The target was an ACT domain-containing protein from Clostridia, possibly a single domain of it. The site lay mostly on β-strands, with hydrophobic side chains flanked by charged ones.

Target sequence: MAIKQLTVFIQNKKGSVASVTEILSKNNVNLRALSIAETQDFGILRIVVNDNQTAEKVLTENGYLIKNIDIVGVKIGDEPGQLTSALNVLDYAGINVEYLYAFMARTEKHAYVVLRVEENEEAECVLTNAGFKLITQADVDKL

Starting nanobody: DVQLVESGGGLVQPGGSLRLSCAASESIFKNNVMAWYRQGPGEQRELVAVITDEGRTLYADSVKGRFTISRDNAKNMVYLLMSNLRPEDTAVYYCNRENLEPWGQGTQVTVSS

The two are predicted to dock like this:
Amino acid sequence: MAIKQLTVFIQNKKGSVASVTEILSKNNVNLRALSIAETQDFGILRIVVNDNQTAEKVLTENGYLIKNIDIVGVKIGDEPGQLTSALNVLDYAGINVEYLYAFMARTEKHAYVVLRVEENEEAECVLTNAGFKLITQADVDKL
Amino acid sequence: DVQLVESGGGLVQPGGSLRLSCAASESIFKNNVMAWYRQGPGEQRELVAVITDEGRTLYADSVKGRFTISRDNAKNMVYLLMSNLRPEDTAVYYCNRENLEPWGQGTQVTVSS
Repeated sequence: MAIKQLTVFIQNKKGSVASVTEILSKNNVNLRALSIAETQDFGILRIVVNDNQTAEKVLTENGYLIKNIDIVGVKIGDEPGQLTSALNVLDYAGINVEYLYAFMARTEKHAYVVLRVEENEEAECVLTNAGFKLITQADVDKL
Repeated sequence: DVQLVESGGGLVQPGGSLRLSCAASESIFKNNVMAWYRQGPGEQRELVAVITDEGRTLYADSVKGRFTISRDNAKNMVYLLMSNLRPEDTAVYYCNRENLEPWGQGTQVTVSS
């Protein structure tokens, strides 16, 4: 039940994030989540969008090096400790979370996060057995 | 057991060449985008070159045409062939997966004037 993340490699950071978002906007692609790992001169932009296929096409056509990957999406209650509980469940199972980031939009009492793990199916199983709800790409498309 | 081990650095004259190697554990390497970074004296670490698991590459403008990144997926190895080296290429070179932990110790490249 993994969702899609686009990883976009940005050689020249000045204006590059804005350029990526502008290309997506012009093609009616909505950003659902975004994270930047960057230094002064480059960045790794990780995005989740409502139309992954269009985003991949248009960014590639505009010369960006991208990698499309499967990433785990999980629904988190907005109460204290909910994210910690999910992370502890994964830790007890021996599953390392390499990074995470949140969706920009949330519902009234819920937030959505994405998690990078080595084995998606294992993490999904552990989280669902612990009572967490996963999100699908169809869910991402409708948010 | 997660490891990244860079090697192949050394002292070289301007215009010279070096080939860096990176051995990575399967968990770091398999199906991941790999990259070379460098960090000069007093500088922040910067991206030098990227290679996807399918072999697509991206280079920093400062090294384009002089450096070649490659990978051997059967051996979990990443390489950086550096040609026409300049003093400003002097740095500790690191291989890494998408700017994520862990990092290796790096390998020193020194281009003497």

All structures and binding changes here were computed, not measured. Numbering runs sequentially along each chain and follows no antibody scheme.

At the start, binder V33, L47, V50, T52 and L58 covered a patch around target F9, F42 and L65. From CDR3, R97 paired with the target's E98, and the binder's own E98 with target R116.

N32W improved predicted binding. The CDR1 asparagine had only grazed target R116, whereas the tryptophan lay against target E98 and R116, probably because its broad ring could cover the stems of these long side chains. The substitution was kept.

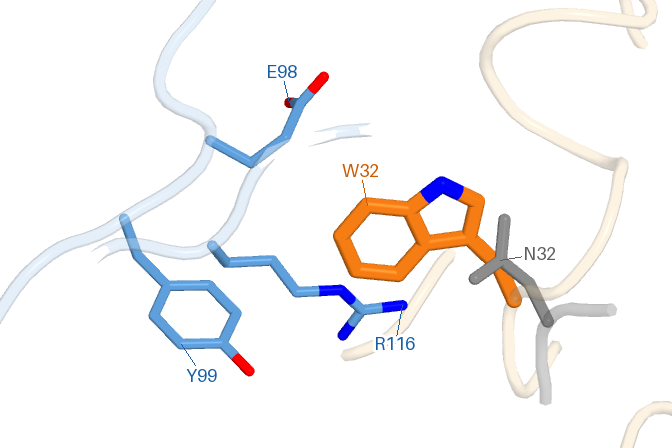
N32W beside target E98, Y99 and R116, with the old side chain gray, the new one orange and target residues blue. Here and below, any dashes link polar atoms that lie close in one sampled model; the text follows the consensus of the predictions, so the two can differ.

E98Q, in CDR3, sharply reduced modelled binding relative to the best design so far. The glutamate had formed salt bridges with target R46 and R116, plus a backbone hydrogen bond to R46. Glutamine, similar in size but neutral, gave no reliable complex, which pointed to the charge.

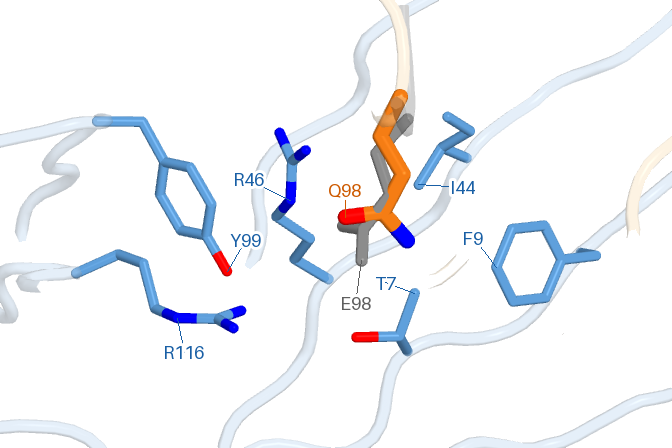
Binder E98Q among target F9, I44, R46 and R116.

With E98F, expected binding went down steeply. The nanobody could not be placed with confidence, presumably because an aromatic ring offered the two target arginines no countercharge.

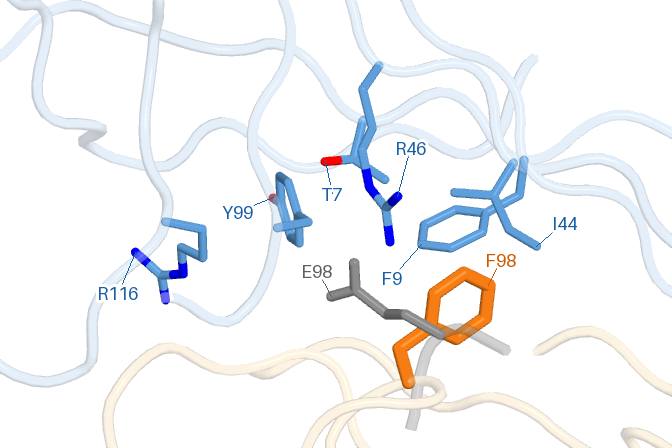
Binder E98F with target F9, R46, Y99 and R116.

The T52I variant outperformed the best design so far in predicted binding. In CDR2, threonine had rested on target L65 alone, while isoleucine also reached F9 and K67. Binder I28 and V50 picked up target E118 and F42, respectively, although D53 and E54 lost their salt bridges to target K67, and L58 left F9. Wider nonpolar coverage apparently outweighed those losses, and I52 was carried forward.

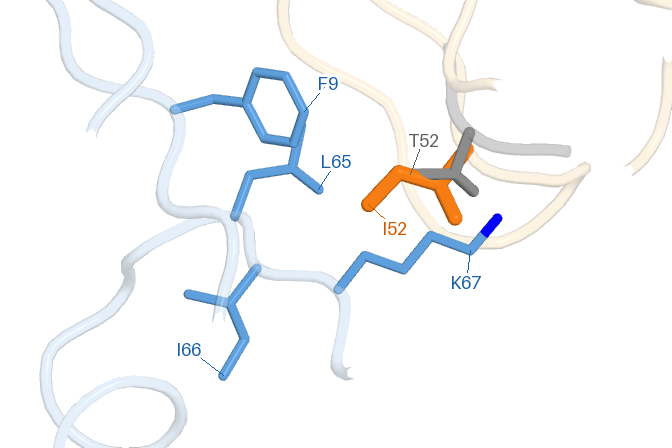
T52I against target F9, L65, I66 and K67.

In the E98L variant, computed recognition of the target was far poorer. Leucine could not replace the glutamate's salt bridge to target R116, and no dependable binding mode emerged.

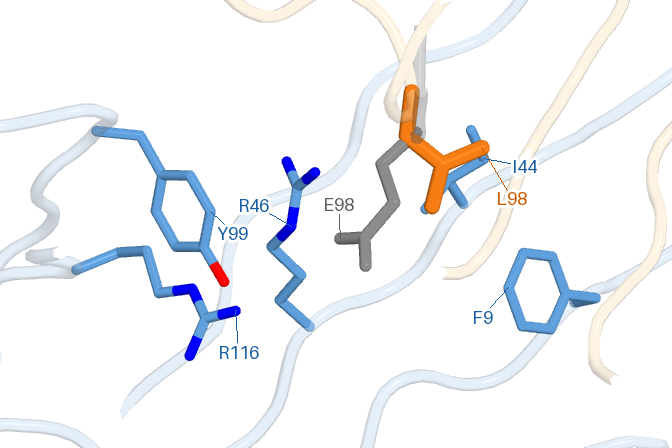
Binder E98L near target F9, I44, R46 and R116.

R56W greatly weakened predicted binding. This CDR2 arginine had lain along target L65 and hydrogen-bonded to the backbone of I66. Tryptophan merely brushed I66, and binder I28 lost target E118. The strand's backbone seemed to suit a long, flexible donor better than a rigid ring.

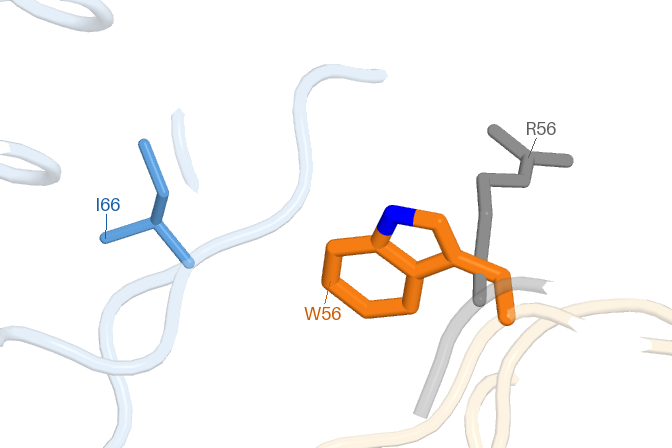
R56W beside target I66, with the old binder laid onto the new pose.

V33A/N99L strengthened modelled binding relative to the best design so far. In CDR1, alanine kept valine's contact with target F9. In CDR3, asparagine had skimmed target E38, T39 and I44, whereas leucine settled against all three, plus A37 and F42. Binder W32, Q44 and L47 also gained target Y99, Q40 and Q11, respectively. Leucine's fit to this partly hydrophobic surface was a plausible cause, but neither substitution was tested alone. Both were kept.

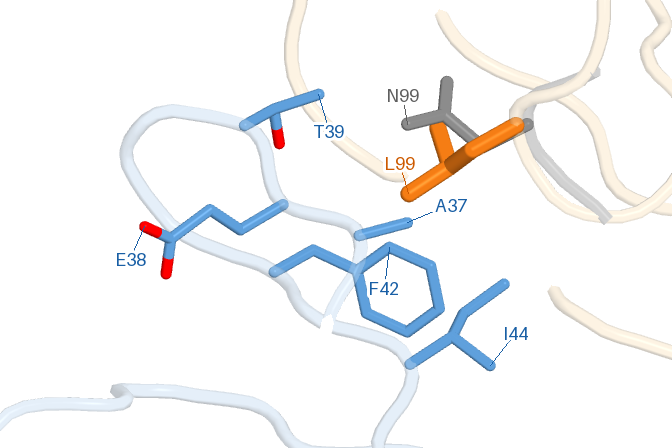
Binder N99L among target A37, E38, T39, F42 and I44.

With E98M/L100D, expected binding fell a long way. Binder E98 had by then been bridging target K67 and R116, with its CDR3 neighbor L100 resting on target Y99. The variant had no trustworthy placement. Losing the glutamate could have sufficed, so the aspartate's effect stayed unknown.

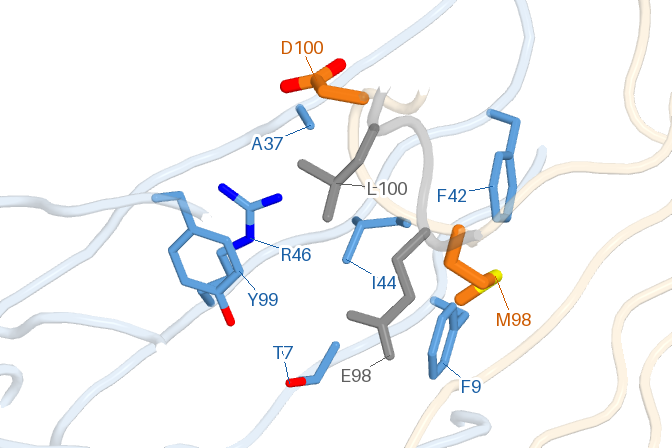
Binder E98M/L100D laid onto the earlier design's pose, near target F9, I44, R46 and Y99.

The W32N/I52T variant underperformed the best design so far in predicted binding. The restored asparagine hydrogen-bonded to target R116 but gave up tryptophan's packing against target E98, Y99 and R116 and its hydrogen bond to E118. Threonine withdrew from target F9 and K67, keeping only L65. Binder D53 regained its salt bridge to K67, but polar contacts again seemed a poor exchange for packing.

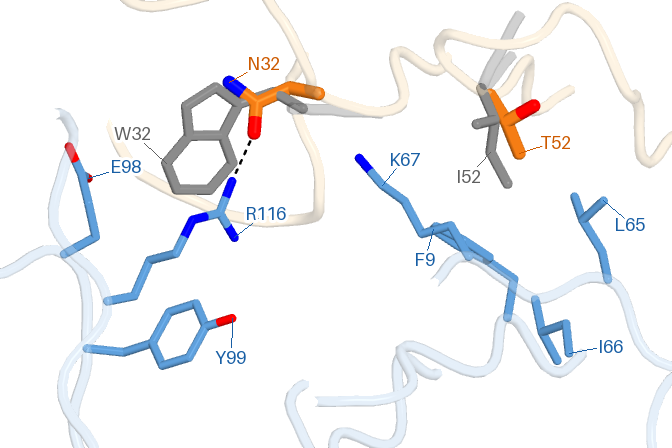
W32N/I52T with target F9, L65, K67, E98, Y99 and R116.

In the L99Y variant, modelled recognition was poorer. Of the target surface that leucine had covered, tyrosine retained only T39, and binder N31 and E98 lost their bonds to target K67. The ring was probably too large for the space leucine occupied.

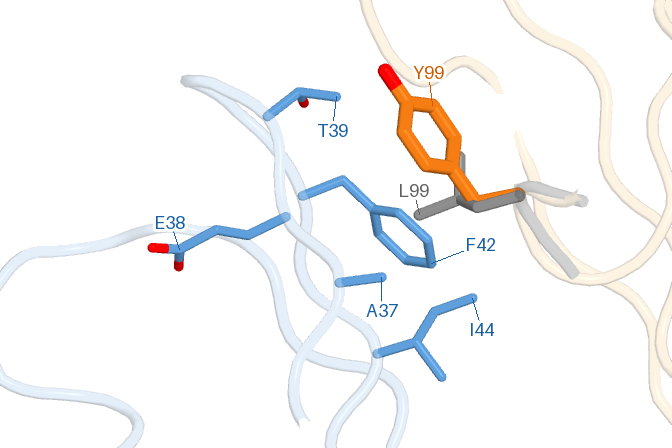
Binder L99Y beside target A37, E38, T39, F42 and I44.

Y59K/R97F severely weakened computed binding. At CDR2 position 59, both residues scarcely reached target Q11. In CDR3, phenylalanine traded arginine's salt bridge with target E98 for a glancing contact, and binder N31 and E98 let go of target K67. The loss of R97 was the likelier cause, though the substitutions were never separated.

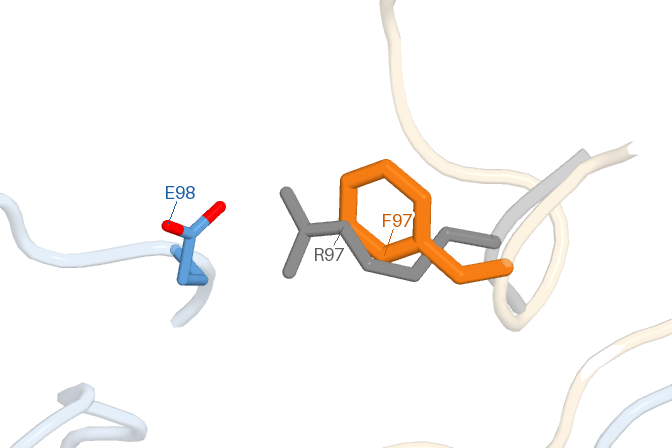
Binder R97F opposite target E98.

L58F reduced predicted binding relative to the best design so far. Both CDR2 side chains leaned on target Q11, but binder L47 lost Q11, R56 came off target L65, and E98 lost its bridge to target K67. The bulkier ring may have nudged the interface out of position.

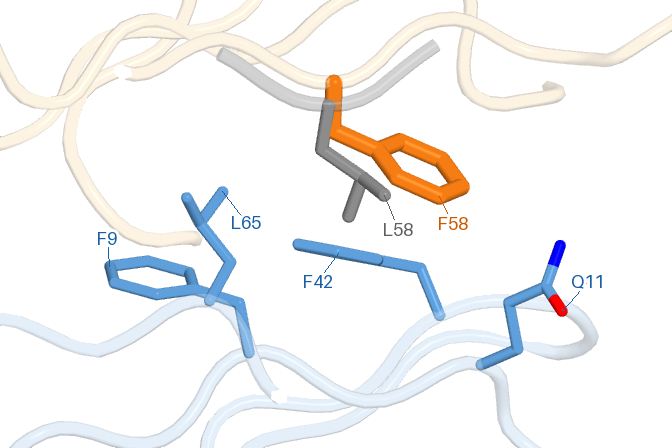
L58F near target F9, Q11, F42 and L65.

With W32D, expected binding went down. Aspartate exchanged tryptophan's packing and hydrogen bond for salt bridges to target K67 and R116, while binder E98 lost its own bridge to R116. The new acid covered less surface and may have competed with the existing one.

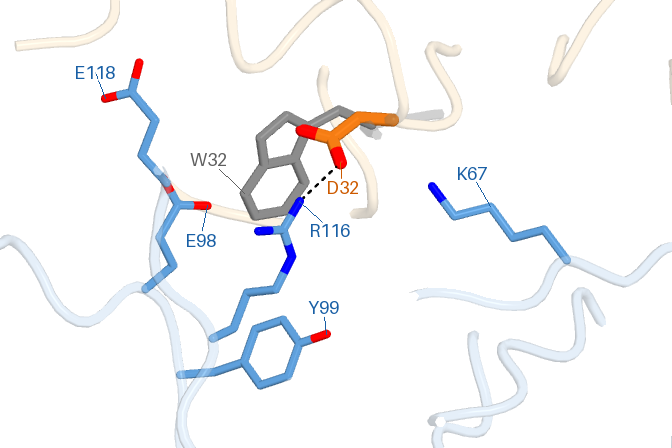
W32D among target K67, E98, Y99, R116 and E118.

The I52V/L58V variant trailed the best design so far in modelled binding. V52 touched the same target residues as isoleucine, and V58 kept target Q11 and added L65, so the local contacts did not explain the drop. Losses elsewhere may have mattered: binder R56 left L65, and N31 and E98 parted from target K67.

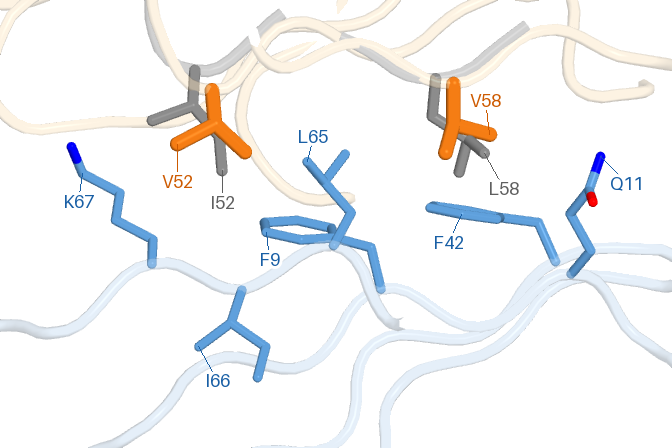
I52V/L58V with target F9, Q11, L65 and K67.

In the F29H/E98T variant, predicted recognition was much poorer. F29, in CDR1, had made no consistent target contact, whereas binder E98 had paired with target K67 and R116. No credible complex emerged, as with every other replacement of that glutamate, although an effect of histidine on CDR1's shape could not be excluded.

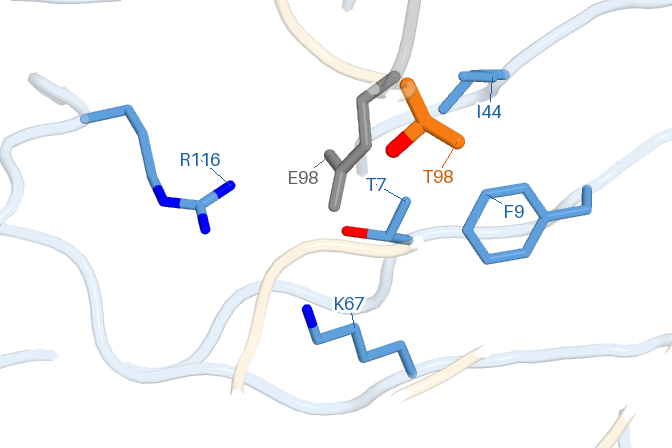
Binder E98T laid onto the earlier design's pose, near target F9, I44, K67 and R116.

L100Y weakened computed binding drastically. Leucine had rested on target Y99, while tyrosine lay against target E98 and hydrogen-bonded to its backbone. Binder E98 gained bonds to target R46, and W32 lost its hydrogen bond to target E118. The larger ring may have shifted the loops, but these exchanges did not readily account for so large a drop.

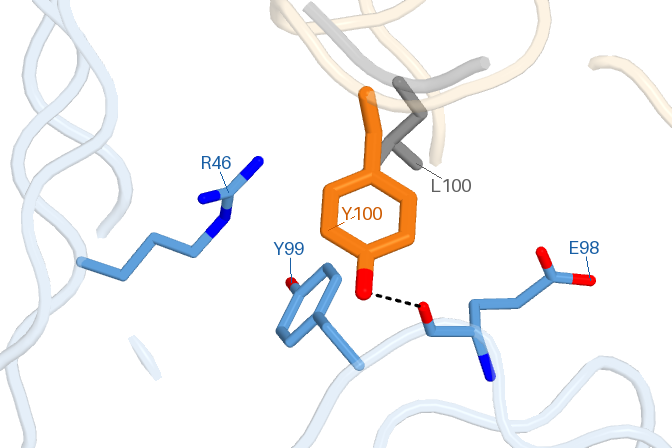
L100Y beside target R46, E98 and Y99.

The best design overall was N32W/V33A/T52I/N99L, with a confidently modelled interface and far better predicted binding than the start.

Final sequence: DVQLVESGGGLVQPGGSLRLSCAASESIFKNWAMAWYRQGPGEQRELVAVIIDEGRTLYADSVKGRFTISRDNAKNMVYLLMSNLRPEDTAVYYCNRELLEPWGQGTQVTVSS

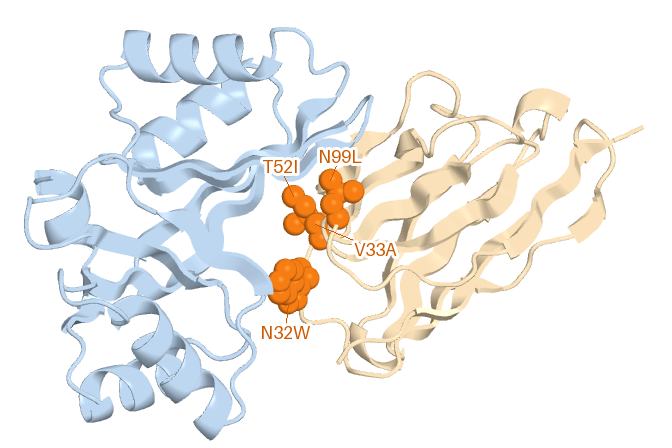
The final complex, with the target pale blue, the binder pale orange and the side chains that differ from the start as orange spheres.

The predictions most consistently favored glutamate at binder position 98, facing the target's basic K67, R116 and R46. Around it they favored well-fitted hydrophobic residues: tryptophan at 32 over target E98, Y99 and R116, isoleucine at 52 on target F9, L65 and K67, and leucine at 99 against target A37, F42 and I44, accompanied by alanine at 33. They also supported keeping arginine at 56 for the backbone of target I66, leucines at 58 and 100 for target Q11 and Y99, and probably arginine at 97 for target E98. They disfavored neutral residues at binder 98, a small polar or acidic residue at 32, and the aromatic rings tried at 56, 58, 99 and 100.